Biochemist: Let's start with what is on the table. The target is a DUF4189 domain-containing protein from Nocardia, and its sequence is MKKLTTTVLRVTLTAAIAGTLLGVSAGPAAADQDKWGAIAYSPSTGATGGARNYSTKARAERVAVDTCDKSDCRVMLNFVNKCGAVARASDNSWSWGRGPTRADATANAIGAATGRNPQIKQSVCTD
The starting design is a 64-residue minibinder, and its sequence is SQEEAIEFALRQTRKFVKKHGPIPFEDFRERMRAYLRASGVFSEEELDAIFADDEYMRRLWRSL

The two are predicted to dock like this:
Amino acid sequence: MKKLTTTVLRVTLTAAIAGTLLGVSAGPAAADQDKWGAIAYSPSTGATGGARNYSTKARAERVAVDTCDKSDCRVMLNFVNKCGAVARASDNSWSWGRGPTRADATANAIGAATGRNPQIKQSVCTD
Amino acid sequence: SQEEAIEFALRQTRKFVKKHGPIPFEDFRERMRAYLRASGVFSEEELDAIFADDEYMRRLWRSL
């Protein structure tokens, strides 16, 4: 005639308290800053350079050119809070794409190529 | 999944063909391989096996 109510009691109370406190902590301090990326390329060599997670477009572009590390490196694209990709076809033409995922950005770069055999040369995503 | 990546690649290639007109079989193979490699769900050995199956690839190409 006595129900075993003791077993239900001990587990549910502890979880409820911990879960409530964790929900408050992160929101405002993690306020979305724009995160910039860029991809640079060298027309003469086919080299590329990428940059991600910079607070400004200009800084991301500078880092991409520096990473490309050739005298003729120049920015192909910049992007913010997303992914970018570049492709080169066998006629040495370039194409690029942006997207919310690496898959979307690379697909857009391939789809924009009118030359034969487009190959992804660089892809970059911000956090 | 690998099946979803193949379906996605076909969908992208149909969009290209709709915009630019029909493409030769070798261009189709090259574009499909680029999409599948970029998907990240295939090894190079798996890609080699898929693209070695000429009958399968021609069947996909004709379906565009």
């Amino acid at each position: 005639m006595k129900k075993l109510t003791t077993t239900v009691l001990r587990v549910t109370l502890t979880a409820a308290i911990a879960g409530t406190l964790l929900g408050v902590s992160a929101g405002p301090a993690a306020a979305d800053q724009d995160k910039w990326g860029a991809i640079a390329y060298s027309p003469s060599t086919g080299a590329t350079g990428g940059a991600r997670n910079y607070s400004t477009k200009a800084r991301a572009e500078r880092v991409a050119v520096d990473t490309c590390d050739k005298s003729d490196c120049r920015v192909m694209l910049n992007f913010v809070n997303k992914c970018g990709a570049v492709a080169r076809a066998s006629d040495n033409s370039w194409s690029w794409g942006r997207g919310p995922t690496r898959a979307d950005a690379t697909a857009n770069a391939i789809g924009a190529a009118t030359g034969r055999n487009p190959q992804i040369k660089q892809s970059v995503c911000t956090d | 999944s690998q099946e979803e990546a193949i379906e996605f690649a076909l969908r992208q290639t149909r969009k290209f063909v709709k915009k630019h007109g029909p493409i030769p079989f070798e261009d189709f193979r090259e574009r499909m391989r680029a999409y599948l490699r970029a998907s990240g769900v295939f090894s190079e050995e798996e890609l080699d096996a898929i693209f070695a199956d000429d009958e399968y690839m021609r069947r996909l190409w004709r379906s565009l």
How does the binder sit on the target, and how far can we trust what we say about it?

Structural biologist: In the modelled complex, the binder uses its first two helices. On helix 1, Phe8 packs against the target's Ala107. Helix 2 does most of the work. Its Asp27 lies against the target's Arg116, and Glu30 forms a salt bridge with that same arginine while hydrogen-bonding to the backbone of Asn117. Arg31 hydrogen-bonds to the backbone of Ala113 and Gly115, Ala34 nestles on Ile110, Tyr35 covers Ala107 and Ile110, and Arg37 hydrogen-bonds to Gln119. So the target offers a small greasy helical patch beside a loop with a positive charge. As for trust, the structures are models, and every verdict on binding is computed too, from how a structure prediction model scored the interface. Nothing here is measured.

Biochemist: Take helix 2 first. How would you describe the impact of A34R on binding?

Structural biologist: Negative, most likely, and the predicted loss is large. The parent stays as it is. In the parent, the binder's Ala34 is a small side chain resting on the target's Ile110. With arginine there, the model no longer settles on a believable way to dock. A long, charged side chain probably suits neither the space nor the greasy character of that spot.

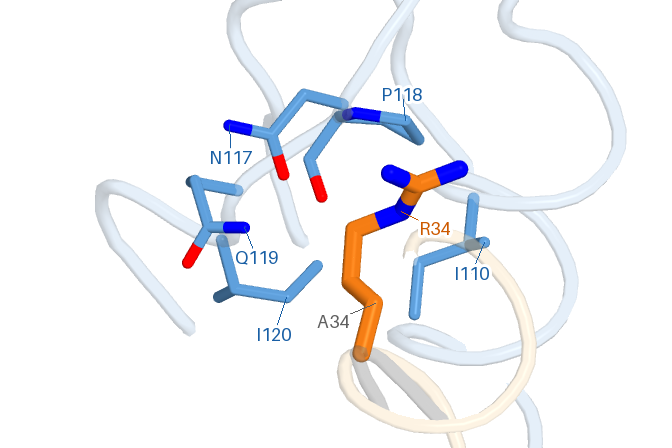
Close-up of A34R laid onto the parent's pose, with the old side chain gray, the new one orange, and the target's Ile110, Asn117, Pro118, Gln119 and Ile120 blue. These views use one predicted model apiece and draw its polar contacts as dashes; only those that persist from model to model count as bonds in the text.

Biochemist: Now a double change, F8R on helix 1 with I50L on helix 3. Does it make the association less stable?

Structural biologist: Yes, it is predicted to become much less stable, so the parent is kept. Phe8 packs on the target's Ala107, whereas Ile50 has no steady contact with the target. The pair leaves no trustworthy docked arrangement. Swapping an aromatic ring for a charged chain against an alanine is the likelier culprit, but the two changes are not separated here.

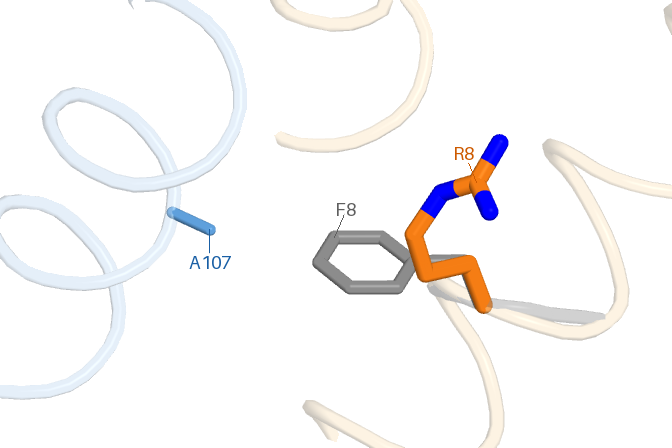
Close-up of F8R laid onto the parent's pose, with the target's Ala107.

Biochemist: Back on helix 2, suppose we choose E30D and Y35W together. Would the binder hold the target more firmly?

Structural biologist: No, far less firmly, by the prediction, and neither change is carried forward. Glu30 makes the salt bridge to the target's Arg116 and reaches the backbone of Asn117, while Tyr35 covers Ala107 and Ile110. With both altered, the model finds no dependable pose. Aspartate keeps the charge but is shorter, and tryptophan is bulkier than tyrosine, so either could upset the fit. This round can't say which does.

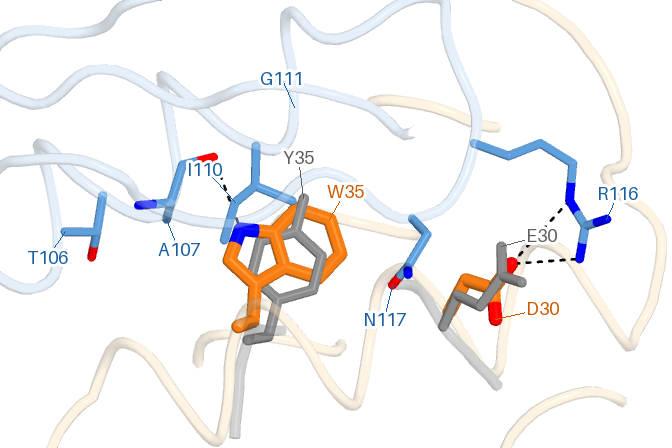
Close-up of Y35W and E30D, with the target's Thr106, Ala107, Ile110, Gly111, Arg116 and Asn117.

Biochemist: One turn of the helix before Glu30 is Asp27. Does the D27Q variant retain, exceed or fall short of the parent's binding?

Structural biologist: It exceeds it, by a large predicted margin, and becomes the new parent. The listed contact hardly changes: Asp27 packs on the target's Arg116, and so does Gln27. Giving up a negative charge beside an arginine sounds like a loss, yet Glu30 already supplies a salt bridge there. Perhaps the longer, neutral glutamine simply lies better along Arg116, though the contacts alone don't account for so large a gain.

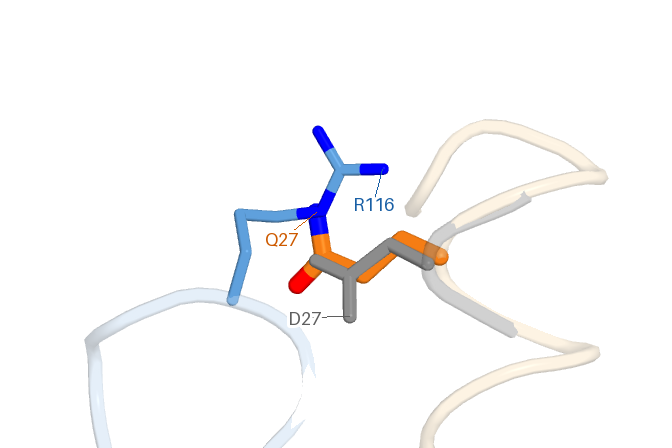
Close-up of D27Q, with the target's Arg116.

Biochemist: Then what about a negative charge at that position again, but on a longer side chain? Tag the variant carrying Q27E and A38D, both on helix 2: better, worse or tie?

Structural biologist: Worse, and by a wide margin in the prediction. The parent keeps Gln27 and Ala38. Gln27 packs on the target's Arg116, and Ala38 makes only light contact with Thr106, Ile110 and Ile120. The double variant has no convincing pose. A charged aspartate near two isoleucines is a plausible problem, but the result belongs to the pair, so it doesn't show that Glu27 is harmful by itself.

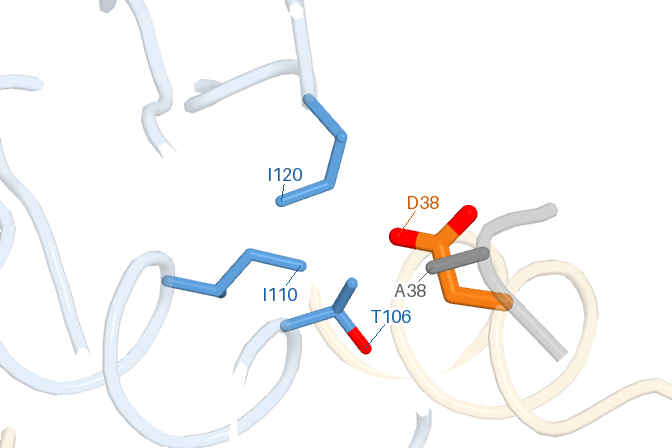
Close-up of A38D, with the target's Thr106, Ile110 and Ile120.

Biochemist: Would Y35G with R37N, again on helix 2, be a favourable change for binding?

Structural biologist: No, it is predicted to be strongly unfavourable, and the parent stands. Tyr35 packs on the target's Ala107 and Ile110, and Arg37 hydrogen-bonds to Gln119. After the change, no pose can be relied on. Glycine has no side chain to cover the greasy patch, which probably matters a good deal, while asparagine is shorter than arginine. Their shares can't be divided from this round.

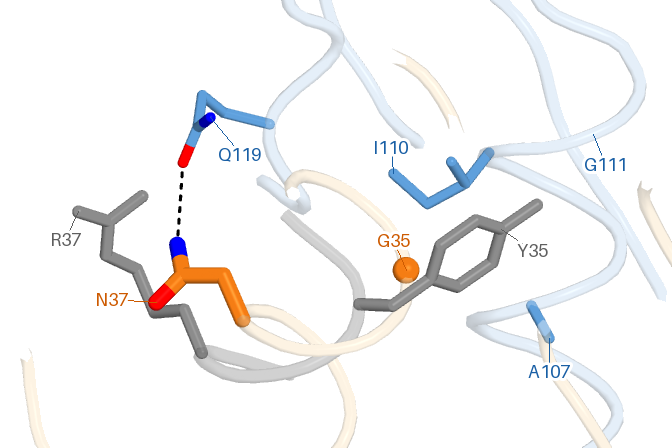
Close-up of Y35G and R37N, with the target's Ala107, Ile110, Gly111 and Gln119.

Biochemist: Let's keep Tyr35 and try Q12N on helix 1 with R37Q on helix 2. What is the likely impact on binding?

Structural biologist: Positive, most likely, and plainly so. Both changes go into the new parent. Oddly, each altered side chain touches the target less than before: Asn12 only grazes Ala107, where Gln12 packed on it, and Gln37 only brushes Gln119, where Arg37 had a hydrogen bond. Meanwhile the binder's Phe8 now packs on Ala103 as well as Ala107. That extra greasy contact may be what pays, but we can't assign the gain to either change.

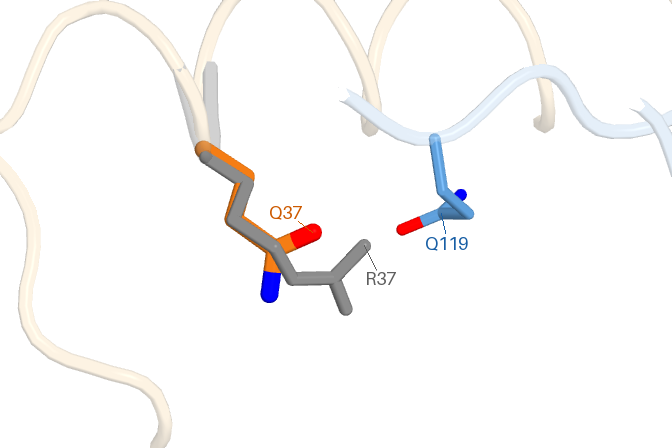
Close-up of R37Q, with the target's Gln119.

Biochemist: Phe8 now has two alanines under it. If we make F8M, along with Q37D on helix 2, is the association less stable?

Structural biologist: Yes, much less stable, according to the model, so Phe8 and Gln37 remain in the parent. Phe8 packs on the target's Ala103 and Ala107, but Met8 keeps no lasting contact with either. Asp37 still grazes Gln119, as Gln37 does. The missing contact at position 8 suggests that greasiness alone doesn't replace the flat aromatic ring, though Q37D may contribute.

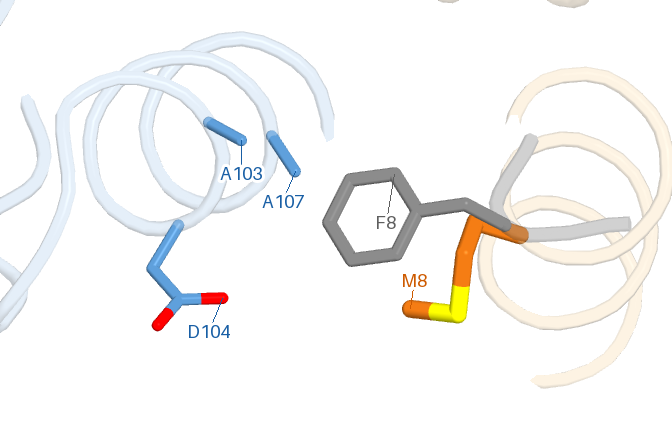
Close-up of F8M, with the target's Ala103, Asp104 and Ala107.

Biochemist: E30D came up earlier beside a change at Tyr35. With A38M as its partner instead, would the binder grip more firmly?

Structural biologist: No, the prediction is a far weaker grip, and the parent is unchanged. Glu30 holds the target's Arg116 through a salt bridge and the backbone of Asn117 through a hydrogen bond. Ala38 sits lightly by Thr106, Ile110 and Ile120. The variant gives no pose worth trusting. The shorter aspartate may not manage both of Glu30's jobs, and methionine may be too large for Ala38's place. E30D has now done badly with two different partners, which is suggestive, but it hasn't been tested alone.

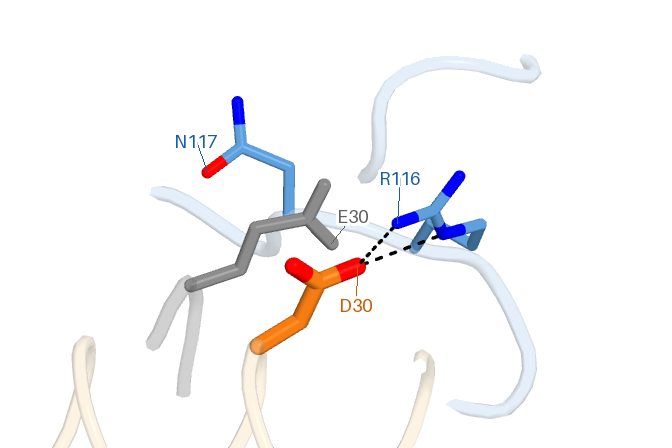
Close-up of E30D, with the target's Arg116 and Asn117.

Biochemist: Here is a single change, then: Y35L on helix 2. Does it retain, exceed or fall short of the parent's binding?

Structural biologist: It falls well short in the prediction, and Tyr35 stays. Tyr35 packs on the target's Ala107 and Ile110. Leucine is greasy too, yet the model loses its confident pose. With nothing else altered, the loss belongs to this position. The likely reading is that the broad aromatic ring matters here, beyond being merely hydrophobic.

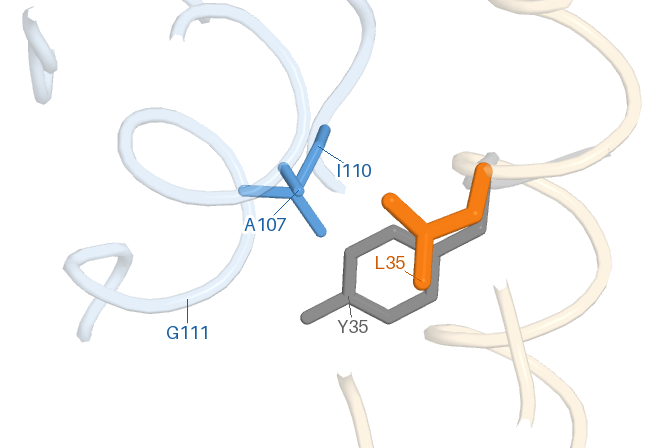
Close-up of Y35L, with the target's Ala107, Ile110 and Gly111.

Biochemist: Next, N12Q on helix 1, which restores the original residue, together with Q27H on helix 2. Better, worse or tie?

Structural biologist: Worse, by a large predicted margin, so Asn12 and Gln27 are retained. This one is a useful caution, because the contacts look richer in places. His27 packs on the target's Arg116 and hydrogen-bonds to it, Phe16 packs on Thr114, and Tyr35 gains a hydrogen bond to the backbone of Gly111. Against that, Gln12 loses steady contact, and Phe8 lets go of Ala103 while keeping Ala107. The loosened Phe8 may be part of the cost, but the contacts don't fully explain the drop.

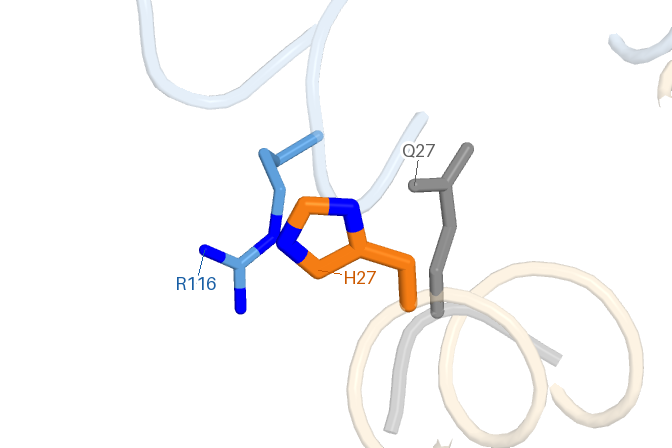
Close-up of Q27H, with the target's Arg116.

Biochemist: Let's step away from the contact surface. Are E7A on helix 1 and E45A on helix 3 favourable together?

Structural biologist: Yes, predicted to be favourable, by a plain margin, and both enter the new parent. Neither glutamate has a steady contact with the target, and neither alanine gains one. The contacts therefore don't explain the improvement. The two changes remove two negative charges, but whether that is the reason, or which of them matters, stays open.

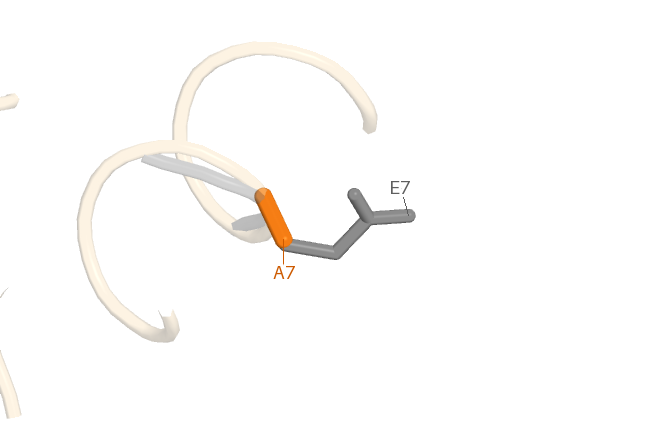
Close-up of E7A, with no target residue near enough to be drawn.

Biochemist: Back at the helix 1 contacts, what would F8G with N12K most likely do to binding?

Structural biologist: A negative effect, most likely, and a large one. The parent keeps Phe8 and Asn12. Phe8 covers the target's Ala103 and Ala107, and Asn12 skims Ala107. With both replaced, no credible pose remains. Glycine leaves nothing to pack on the alanines, which is probably a heavy loss, although the added lysine charge could also hurt.

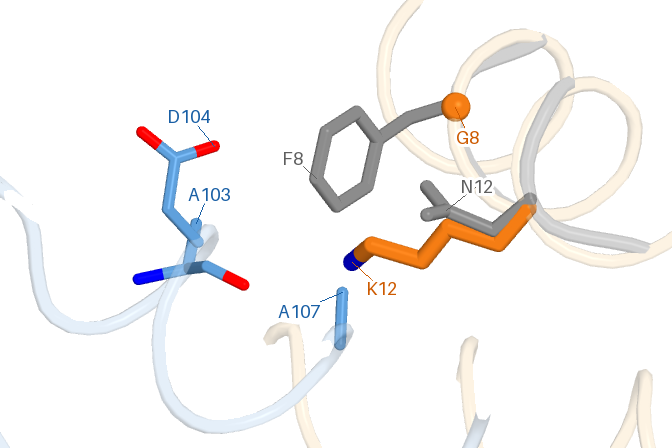
Close-up of F8G and N12K laid onto the parent's pose, with the target's Ala103, Asp104 and Ala107.

Biochemist: The target's Asp104 sits near there, so an arginine might find a partner. With F8R and A45E, which restores the glutamate on helix 3, is the complex less stable?

Structural biologist: Yes, much less stable by the model's reckoning, and neither change is adopted. Yet your partner does appear: Arg8 forms a salt bridge with Asp104 and still packs on Ala103 and Ala107. Tyr35 even gains a hydrogen bond to the backbone of Gly111. Position 45 touches nothing either way. So the visible contacts don't explain the result. It may be that a salt bridge is a poor trade for a buried aromatic ring, but A45E shares the blame.

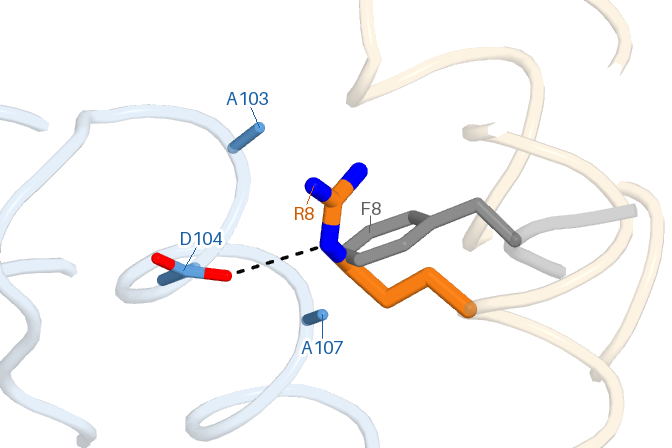
Close-up of F8R, with the target's Ala103, Asp104 and Ala107.

Biochemist: A gentler one: E26D at the edge of helix 2's contacts. Would the binder hold on more firmly?

Structural biologist: No, about as firmly as before, as far as the prediction can tell. The parent keeps Glu26. Glu26 only grazes the target's Arg116, and so does Asp26. The charge is the same and the contact is slight in both, so a small change in length probably has little to act on.

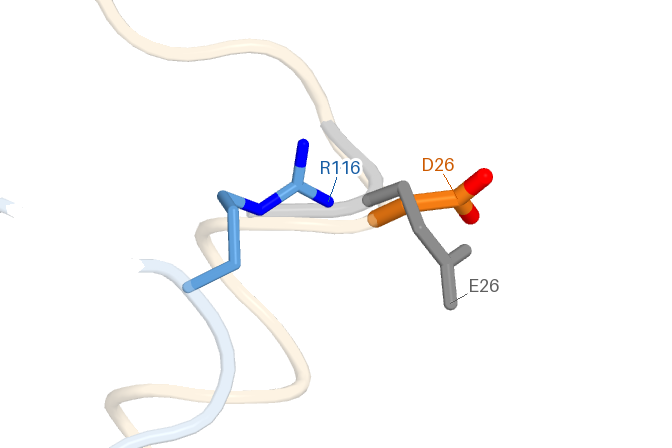
Close-up of E26D, with the target's Arg116.

Biochemist: And F8R once more, now with E4R, also on helix 1. Does it retain, exceed or fall short of the parent?

Structural biologist: It falls far short in the prediction, and the parent holds. Arg8 again makes the salt bridge to the target's Asp104, but this time the packing on Ala103 and Ala107 is gone. Position 4 has no steady contact before or after. Trading greasy cover for charge is the probable weakness, with E4R's share unknown.

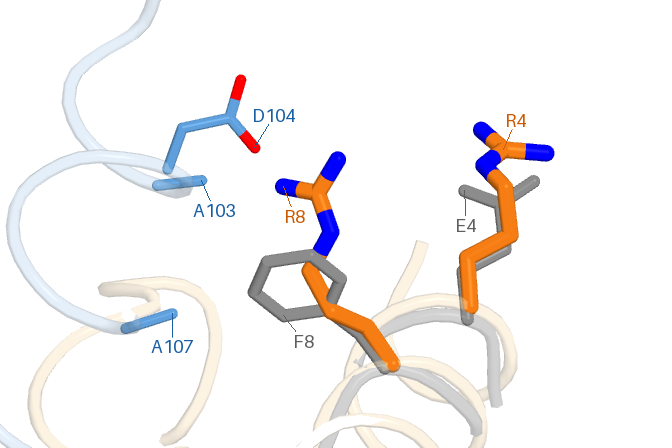
Close-up of F8R and E4R, with the target's Ala103, Asp104 and Ala107.

Biochemist: So which design finishes as the overall best?

Structural biologist: The parent that carries D27Q, Q12N, R37Q, E7A and E45A. It is predicted to bind far better than the starting design, with a confident modelled interface. Its sequence is SQEEAIAFALRNTRKFVKKHGPIPFEQFRERMRAYLQASGVFSEAELDAIFADDEYMRRLWRSL

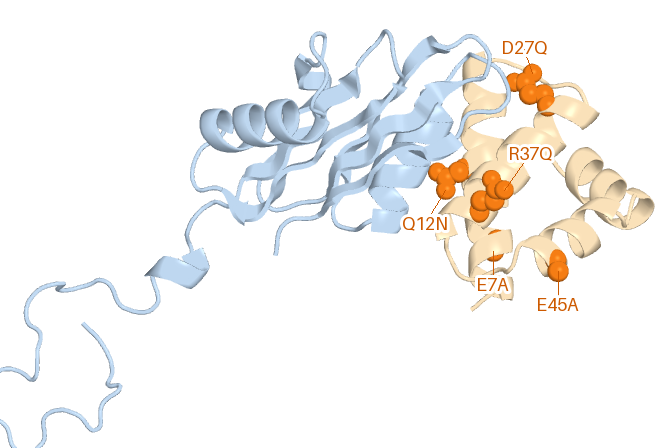
The whole final complex, with the target pale blue, the binder pale orange, and the side chains that differ from the start shown as orange spheres.

Biochemist: What does this target want from a binder, then?

Structural biologist: The predictions favor a greasy, aromatic face on the alanine and isoleucine patch, with polar groups at the neighbouring loop. At position 8 they favor phenylalanine over Ala103 and Ala107. Arginine, methionine and glycine all fare badly there, always with a partner change, and a new salt bridge to Asp104 doesn't rescue arginine. At position 35 they favor tyrosine over Ala107 and Ile110. Leucine fails alone, while tryptophan and glycine fail in pairs.

Biochemist: And the rest of helix 2?

Structural biologist: Position 34 wants something small against Ile110, since arginine fails by itself. Position 38 probably wants the same, though aspartate and methionine were only tried in pairs. Glu30 looks worth keeping for Arg116 and the backbone of Asn117, with the same caveat about aspartate. Arg31 hydrogen-bonds to the backbone of Ile110 and Ala113 in the final model, but it was never varied, so its importance is untested. At position 27, glutamine clearly beats aspartate against Arg116, while glutamate and histidine have only failed in company. Glutamine at 37 and asparagine at 12 do well as a pair.

Biochemist: What should a reader avoid?

Structural biologist: Avoid putting charge or bulk where a small or aromatic side chain covers the greasy patch, and avoid judging a change by counting its contacts. His27 and Arg8 gain polar contacts in variants predicted to be much worse, while E7A and E45A help together without touching the target at all. All of that remains prediction until someone measures binding.